The target is a Uma2 family endonuclease from Pseudomonadota.

Target sequence: MSTSALLEPSATPALAVQPTIPTRHRWSVSEFQRMGETGFFDPESRLELIEGELFEMAPIGTFHASIVDILNRQFGRALEDSALVRIQNPIVLGGHTEPQPDLTLLRVRSYFEEHPHAEDVLLLVEVSDSTVQYDREIKLPLYARHAIPEVWLVIVPQRCIEVYRIPQPEYGDYQTRLHAREGVLAPVLLPRVEIRLDELFIY

Starting nanobody, numbered sequentially along the chain: QVQLVESGGGLVQAEGSLRLSCLVSGDTFRLYTLGWYRQAPGKQREFVARIYVNGDTDYADSVRGRFTISKDNSKKTLYLQMGSLQPEDTAVYYCRLAYAIEYWGQGTQVTVSS

Predicted complex (target, then binder):
Amino acid sequence: MSTSALLEPSATPALAVQPTIPTRHRWSVSEFQRMGETGFFDPESRLELIEGELFEMAPIGTFHASIVDILNRQFGRALEDSALVRIQNPIVLGGHTEPQPDLTLLRVRSYFEEHPHAEDVLLLVEVSDSTVQYDREIKLPLYARHAIPEVWLVIVPQRCIEVYRIPQPEYGDYQTRLHAREGVLAPVLLPRVEIRLDELFIY
Amino acid sequence: QVQLVESGGGLVQAEGSLRLSCLVSGDTFRLYTLGWYRQAPGKQREFVARIYVNGDTDYADSVRGRFTISKDNSKKTLYLQMGSLQPEDTAVYYCRLAYAIEYWGQGTQVTVSS
């Protein structure tokens, strides 16, 4: 139980001009990309821009990397020409967010001139080992607010995929949540692209 | 099915203004990234303006400061307010919607006379 001093700032009775209070700068994607292009960031750093703030990600562990490798192989076999696979490369979500999802399936087009935007994403996969709380509490609502159509959180310690479908951008969540531990899983937008979970969770 | 109906094009004098509209059918308007593109005769289609789901906007350098993109979710309508029009802005303007799959309108002609 905490009782602070009761004094609230008194308002002056005249129409006083409020002093300017310093605010945190919200970095834009353009600013972030420019800093990267000029060599400002340590090339060994894994940085994401999330709603104007820079986040430094932890190094990738061997279970995380192996799961990404297996997913890449299974998607590569199943996709043919229906989508492109991106591995740990940026996407742009509006003017102030550029995350690096572990894997995305993208609509087929050229990306030489710009990174993919939310509109290009058919499926987004995050592999969570030690970062499960961050992925559920920060990344998932972020993806929902940007209408990413389907997100898979691969929960390495639990050997399951949490599947999120039907984004509700106004609420920052997904209408549908499923758990997949065995059998076959496919994205809603790519129903013939099947991932076999017994070939993914081999540990 | 998603249908797009563009309107508001026409002939206007240099330095004039026009407002383009794109009425969208369907229940998922709020999920689209929305944009305007244009194509002048003999040229490739080029980006003009984009509005993201969260309301952020992006503009081609050639129109920044002169054009304003906006949307009205209740009316399911995308807008492009075009000001300080120049003859170089003459083109067919297309409404574009994207949510994993993209949809294009039929286009509306804008002609700016000097």

Nothing here has been assayed: all structures and effects on binding are a model's predictions.

What happens when the starting nanobody, our first baseline, takes T33I in CDR1, V53F in CDR2 and A100P in CDR3?

Result: A large predicted loss. In the baseline, Thr33 rests against target Glu119, Val53 meets target Ala147 and Pro169, and Ala100 shares a backbone hydrogen bond with Glu119. The mutant cannot be placed reliably on the target. Proline may disrupt the backbone pairing and phenylalanine may crowd its site, but the three effects cannot be separated.

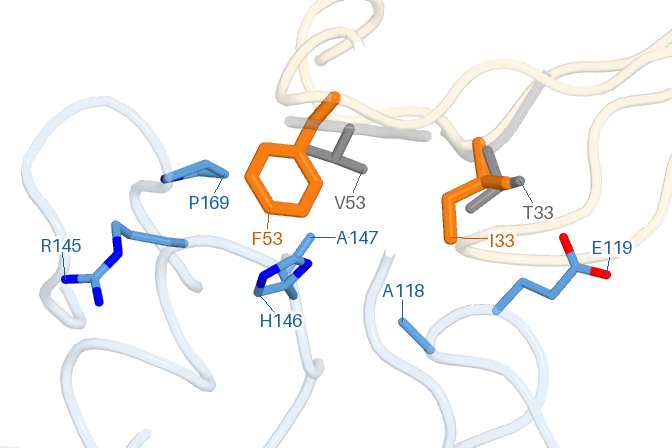
V53F and T33I near target Glu119, Ala147 and Pro169, with old side chains gray, new ones orange and target residues blue. Only one of the repeated predictions is pictured each time, with dashes for its possible hydrogen bonds; only those that persist from model to model count as bonds in the text.

What does V53W do alone?

Result: The mutant scores far below the baseline. A compact valine against target Ala147 and Pro169 becomes a bulky indole, and no dependable binding arrangement emerges. There is probably too little room here for so large a ring.

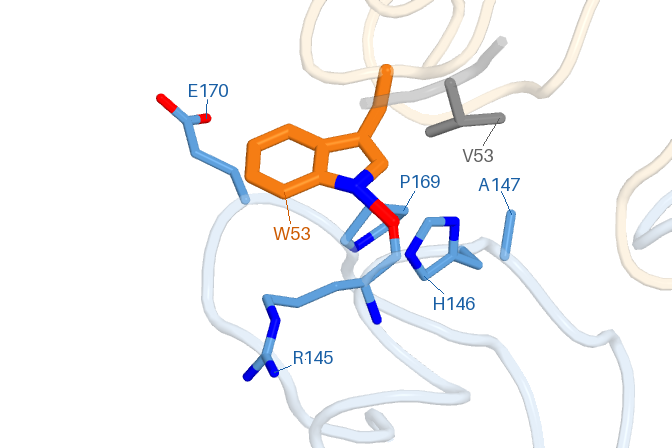
V53W beside target His146, Ala147 and Pro169.

How does the interface respond to A100V in CDR3?

Result: The modelled interface improves. Val100 keeps alanine's backbone hydrogen bond to target Glu119, and its branched side chain reaches target Leu122 and Leu189. Covering these hydrophobic residues likely explains the gain. Hydrogen bonds also appear from binder Thr33 to Glu119 and from binder Tyr99 to the backbone of target Ala147. A100V joins the baseline.

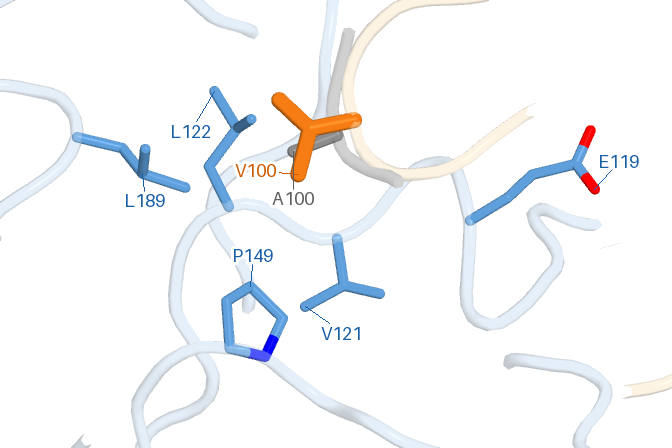
A100V with target Glu119, Leu122 and Leu189.

And what of A98G, in the same loop?

Result: The modelled interaction gets much weaker. Binder Ala98 lies against target Glu119, and with glycine there the nanobody has no well-defined placement. Removing the methyl group takes away packing surface and makes the backbone more flexible, either of which could unsettle CDR3. Ala98 stays.

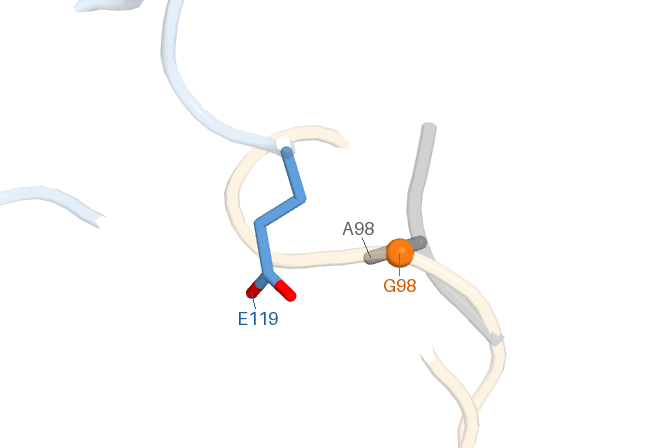
A98G next to target Glu119.

What follows from D56E, which lengthens an acidic side chain in CDR2?

Result: The mutant scores about level with the baseline. Both acids hydrogen-bond to target His96 and the backbone of target Gly95. Glutamate adds a salt bridge to target Arg26 but gives up aspartate's close fit against Gly94 and Gly95. The two changes seem to cancel, and Asp56 is retained.

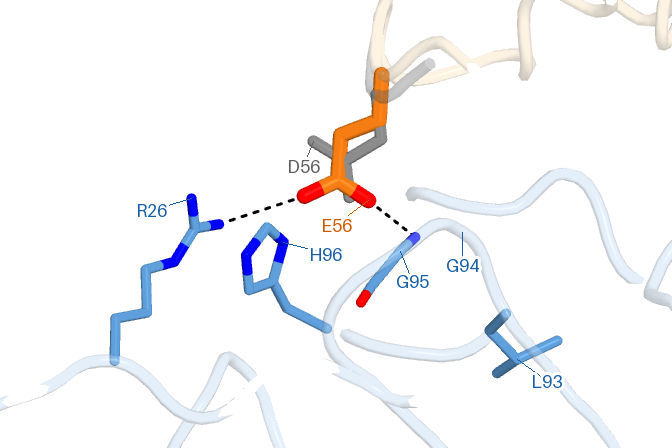
D56E among target Arg26, Gly94, Gly95 and His96.

How about D56S at that position?

Result: It is expected to reduce affinity sharply. Aspartate fits against the target loop from Gly94 to His96, whereas the serine mutant yields no trustworthy complex. Serine can form hydrogen bonds, but it is shorter and uncharged, which suggests that this site needs the reach or charge of a carboxylate.

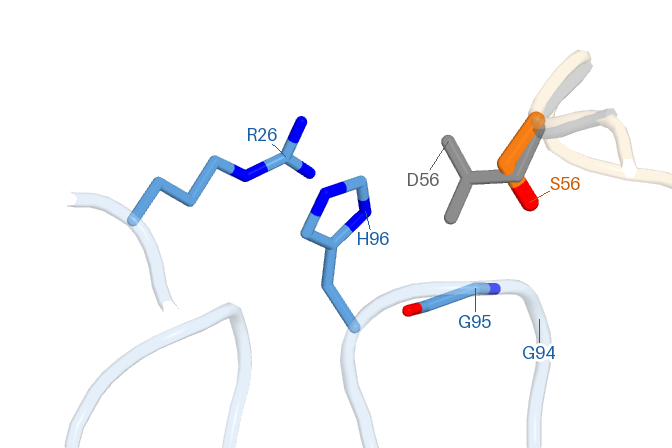
D56S facing target Arg26, Gly95 and His96.

Suppose R50T and Y52E in CDR2 are combined with Y99D in CDR3. What then?

Result: The modelled interface deteriorates severely. In the baseline, Arg50 forms a salt bridge with target Glu114, Tyr52 contacts target Gly94 and His117, and Tyr99 covers target Ala147 and Pro149. The mutant's position is too uncertain to assign contacts. Losing two rings while adding negative charge near target glutamates is a plausible cause, though no single mutation can be blamed.

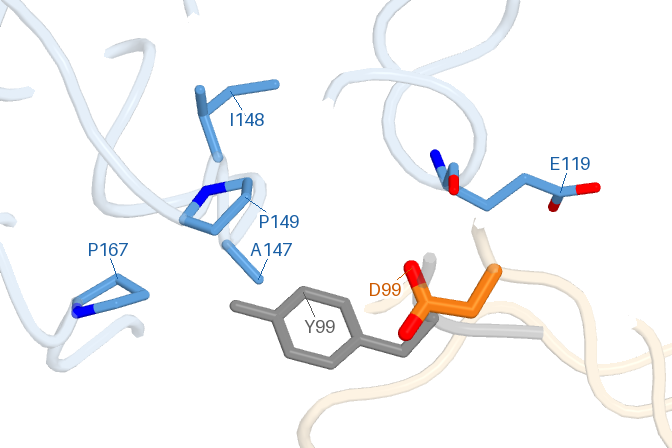
Y99D near target Glu119, Ala147 and Pro149.

What if CDR2 becomes more hydrophobic through R50W, V53I and N54V?

Result: This mutant scores far below the baseline. Binder Arg50 loses the charge that pairs with target Glu114, while binder Val53 and Asn54 change shape where they meet target His146, Ala147 and Pro169. The model finds no convincing way to seat the mutant, so there are no new contacts to show which change matters most.

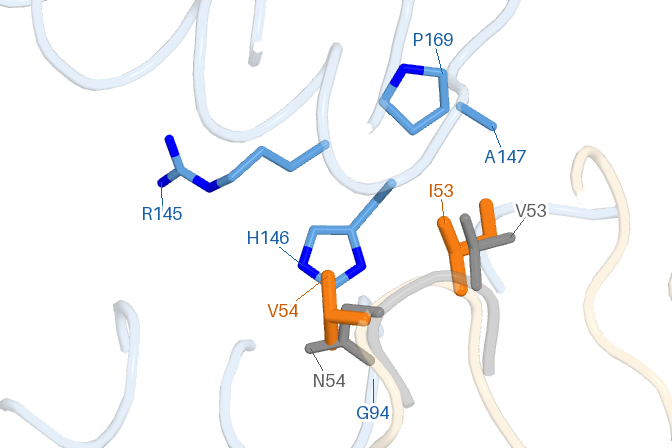
V53I and N54V alongside target His146, Ala147 and Pro169.

How does R96Y, at the base of CDR3, fare?

Result: A predicted loss. Binder Arg96 forms a salt bridge with target Glu119 but also sits near the like charge of target Arg107. Tyrosine removes both interactions and makes no lasting contact of its own. Binder Arg30 and Glu102 gain packing against target Glu170 and Arg107, respectively, yet the salt bridge appears to be worth more. Arg96 remains.

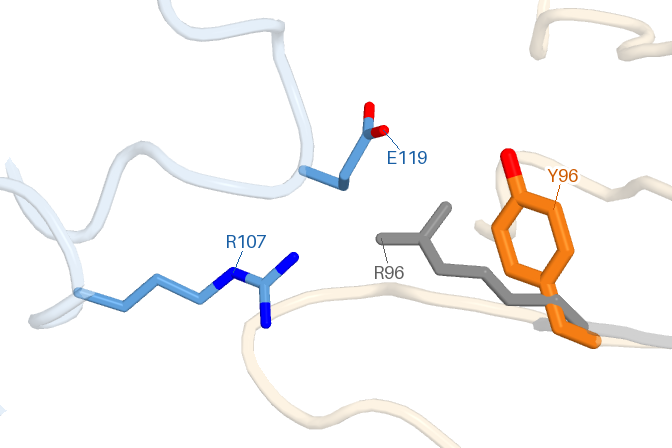
R96Y with target Arg107 and Glu119.

What comes of exchanging one aromatic residue for another in CDR3, with Y99W?

Result: The modelled interaction gets stronger. Trp99 preserves the hydrogen bond to the backbone of target Ala147 and the contact with target Pro149, while its other packing shifts from Ala147 to Pro167. Proline rings are good partners for aromatic faces, and the broader indole may cover this patch better. Although binder Thr33 loses its hydrogen bond to target Glu119, Y99W is carried forward with A100V.

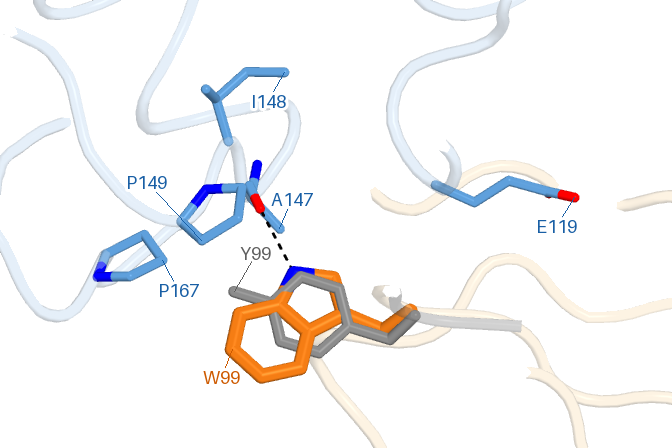
Y99W beside target Ala147, Pro149 and Pro167.

Where do R50Y and Y52W in CDR2, together with R96K in CDR3, lead?

Result: To a large predicted loss. In this baseline, Arg50 only grazes target Glu114 and His117, Tyr52 lies against Gly94 and hydrogen-bonds to His117, and Arg96 pairs with Glu119. No reliable complex is found for the mutant. Tryptophan may be too wide at position 52, or lysine may pair less well than arginine, but neither is tested alone.

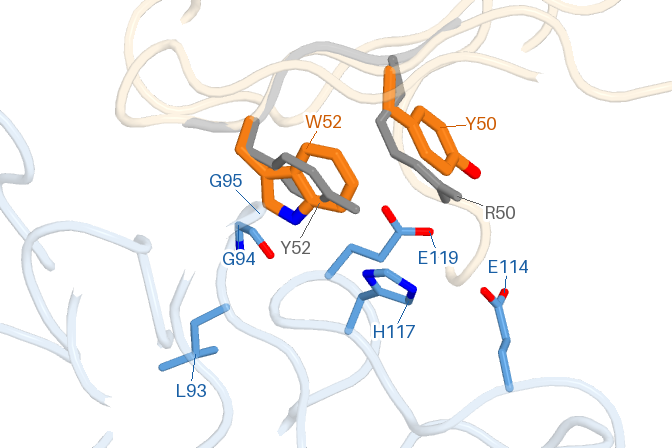
Y52W and R50Y near target Gly94, Glu114 and His117.

What is the effect of T28N in CDR1 with Y52F and D56E in CDR2?

Result: The combination is expected to enhance affinity. Binder position 28 has no persistent contact before or after. Phe52 stays against target Gly94 but loses tyrosine's contacts with target His117, so that hydrogen bond seems dispensable. Glu56 moves its packing from target Gly94 and Gly95 to His96, keeping the hydrogen bonds and the salt bridge to target Arg26 that aspartate also makes in this baseline. Since D56E alone was neutral earlier, the source of the gain is unclear. All three mutations enter the baseline.

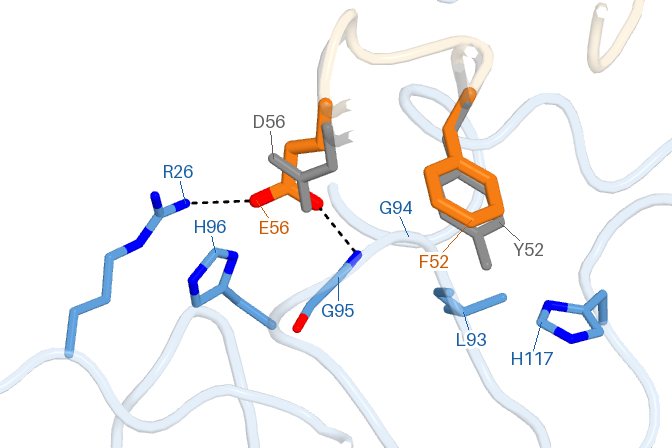
D56E and Y52F with target Arg26, Gly94, His96 and His117.

What happens with a mutation in each CDR: L31F, E56D and V100H?

Result: The modelled interaction is essentially unchanged. Phe31 adds target Pro167 to leucine's contacts with Ala147 and Pro169. Asp56 keeps the hydrogen bonds but lacks the salt bridge to target Arg26, and His100 meets the same partners as valine. Binder Arg50 and Glu102 gain salt bridges to target Glu114 and Arg107. Gains and losses may offset each other, and the baseline stands.

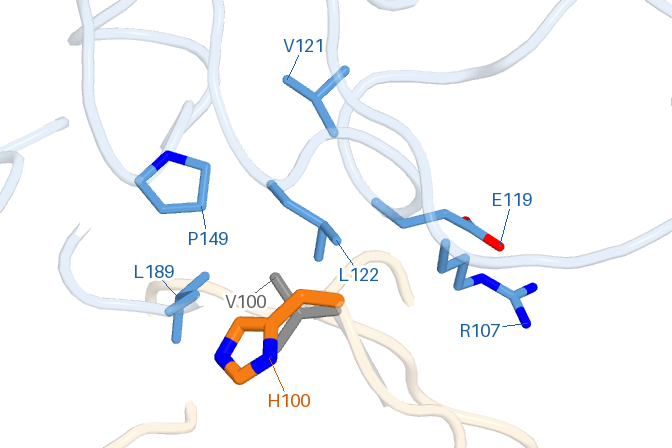
V100H among target Glu119, Leu122 and Leu189.

How does an aromatic ring do at position 56, in E56F?

Result: The modelled interface deteriorates badly. Phenylalanine's side chain can supply neither glutamate's salt bridge to target Arg26 nor its hydrogen bonds to target Gly95 and His96, and the mutant has no clear binding position. Together with D56S, this points to a need for an acid here.

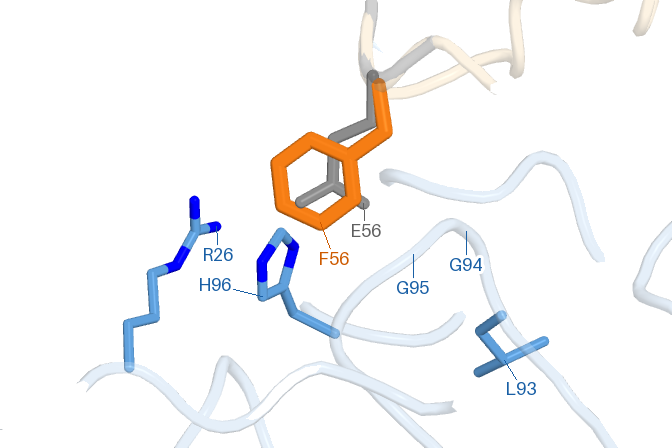
E56F facing target Arg26, Gly95 and His96.

And an acid in place of a ring nearby, with F52D?

Result: The mutant scores far below the baseline. Binder Phe52 rests on target Gly94, whereas aspartate hardly reaches it. Glycine leaves its backbone exposed, and a flat ring is probably the better cover. Binder Asn54 also trades its packing on target His146 for a hydrogen bond to the backbone of Arg145. A salt bridge gained between binder Glu102 and target Arg107 does not compensate.

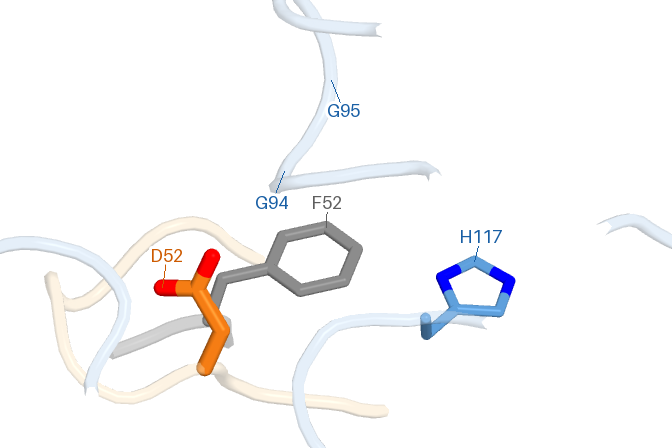
F52D near target Gly94, Gly95 and His117.

What difference does a single extra carbon make, with V53I alone?

Result: The modelled interaction gets weaker. Valine touches target His146, Ala147 and Pro169, while isoleucine loses Ala147. New contacts from binder Arg50 and Glu56 do not make up the difference. Given the larger loss with tryptophan, the site appears closely matched to valine, which is kept.

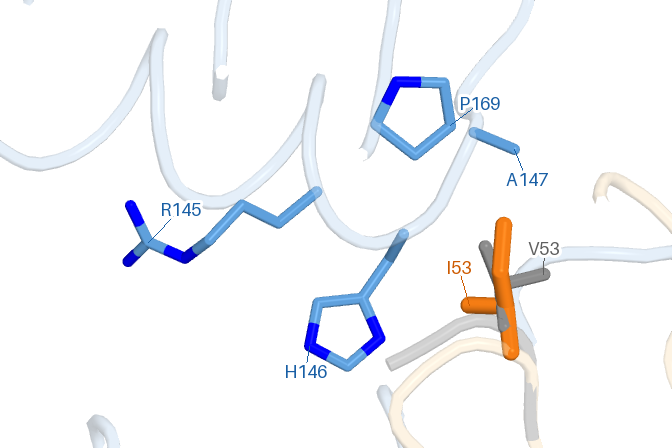
V53I against target His146, Ala147 and Pro169.

What does V100W bring to CDR3?

Result: It is expected to reduce affinity. Trp100 keeps the backbone bond to target Glu119 and the packing on Leu122 and Leu189, and adds Pro149. Binder Trp99 and Glu102 gain contacts too, so the contacts do not explain the loss. The large ring may be accommodated only with strain. Val100 stays.

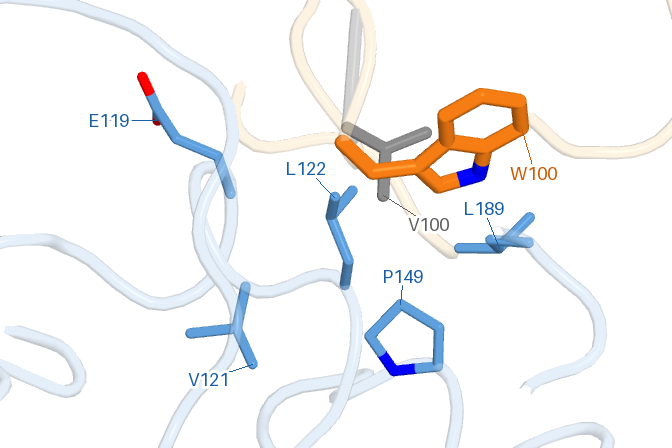
V100W with target Glu119, Leu122, Pro149 and Leu189.

The best design overall carries T28N, Y52F, D56E, Y99W and A100V. It scores far above the starting nanobody, and its interface is predicted with moderate confidence.

Final sequence: QVQLVESGGGLVQAEGSLRLSCLVSGDNFRLYTLGWYRQAPGKQREFVARIFVNGETDYADSVRGRFTISKDNSKKTLYLQMGSLQPEDTAVYYCRLAWVIEYWGQGTQVTVSS

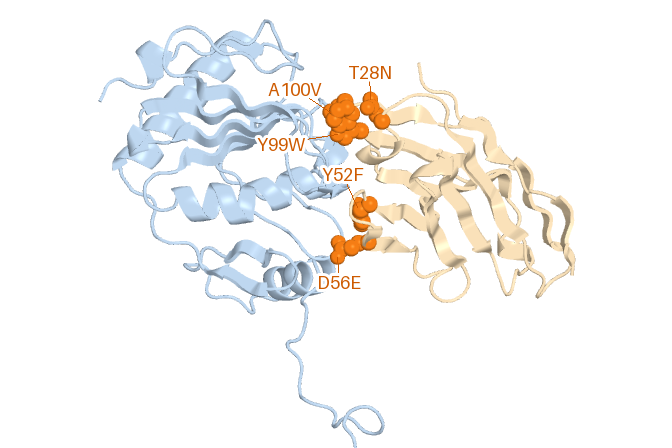
The final complex, with the target pale blue, the binder pale orange and side chains that differ from the start as orange spheres.

Against this target, the predictions favor a CDR3 that combines backbone hydrogen bonds with well-sized hydrophobic side chains. Position 100 pairs with the backbone of target Glu119, and valine there suits target Leu122 and Leu189 better than alanine or tryptophan does. Tryptophan is preferred at 99, beside target Ala147 and Pro149. Binder Ala98 and the positive charge of Arg96 complete the grip on Glu119.

In CDR2, the predictions favor an aromatic ring at 52 over target Gly94, a compact valine at 53, and either acid at 56 facing target Arg26, Gly95 and His96. Binder Arg30, Leu31 and Asn54 add contacts with target Glu170, Pro169 and His146, respectively, though none is varied alone. The changes to avoid are enlarging Val53, putting aspartate at 52, removing the acid at 56, replacing Arg96 with tyrosine, and introducing glycine at 98 or tryptophan at 100.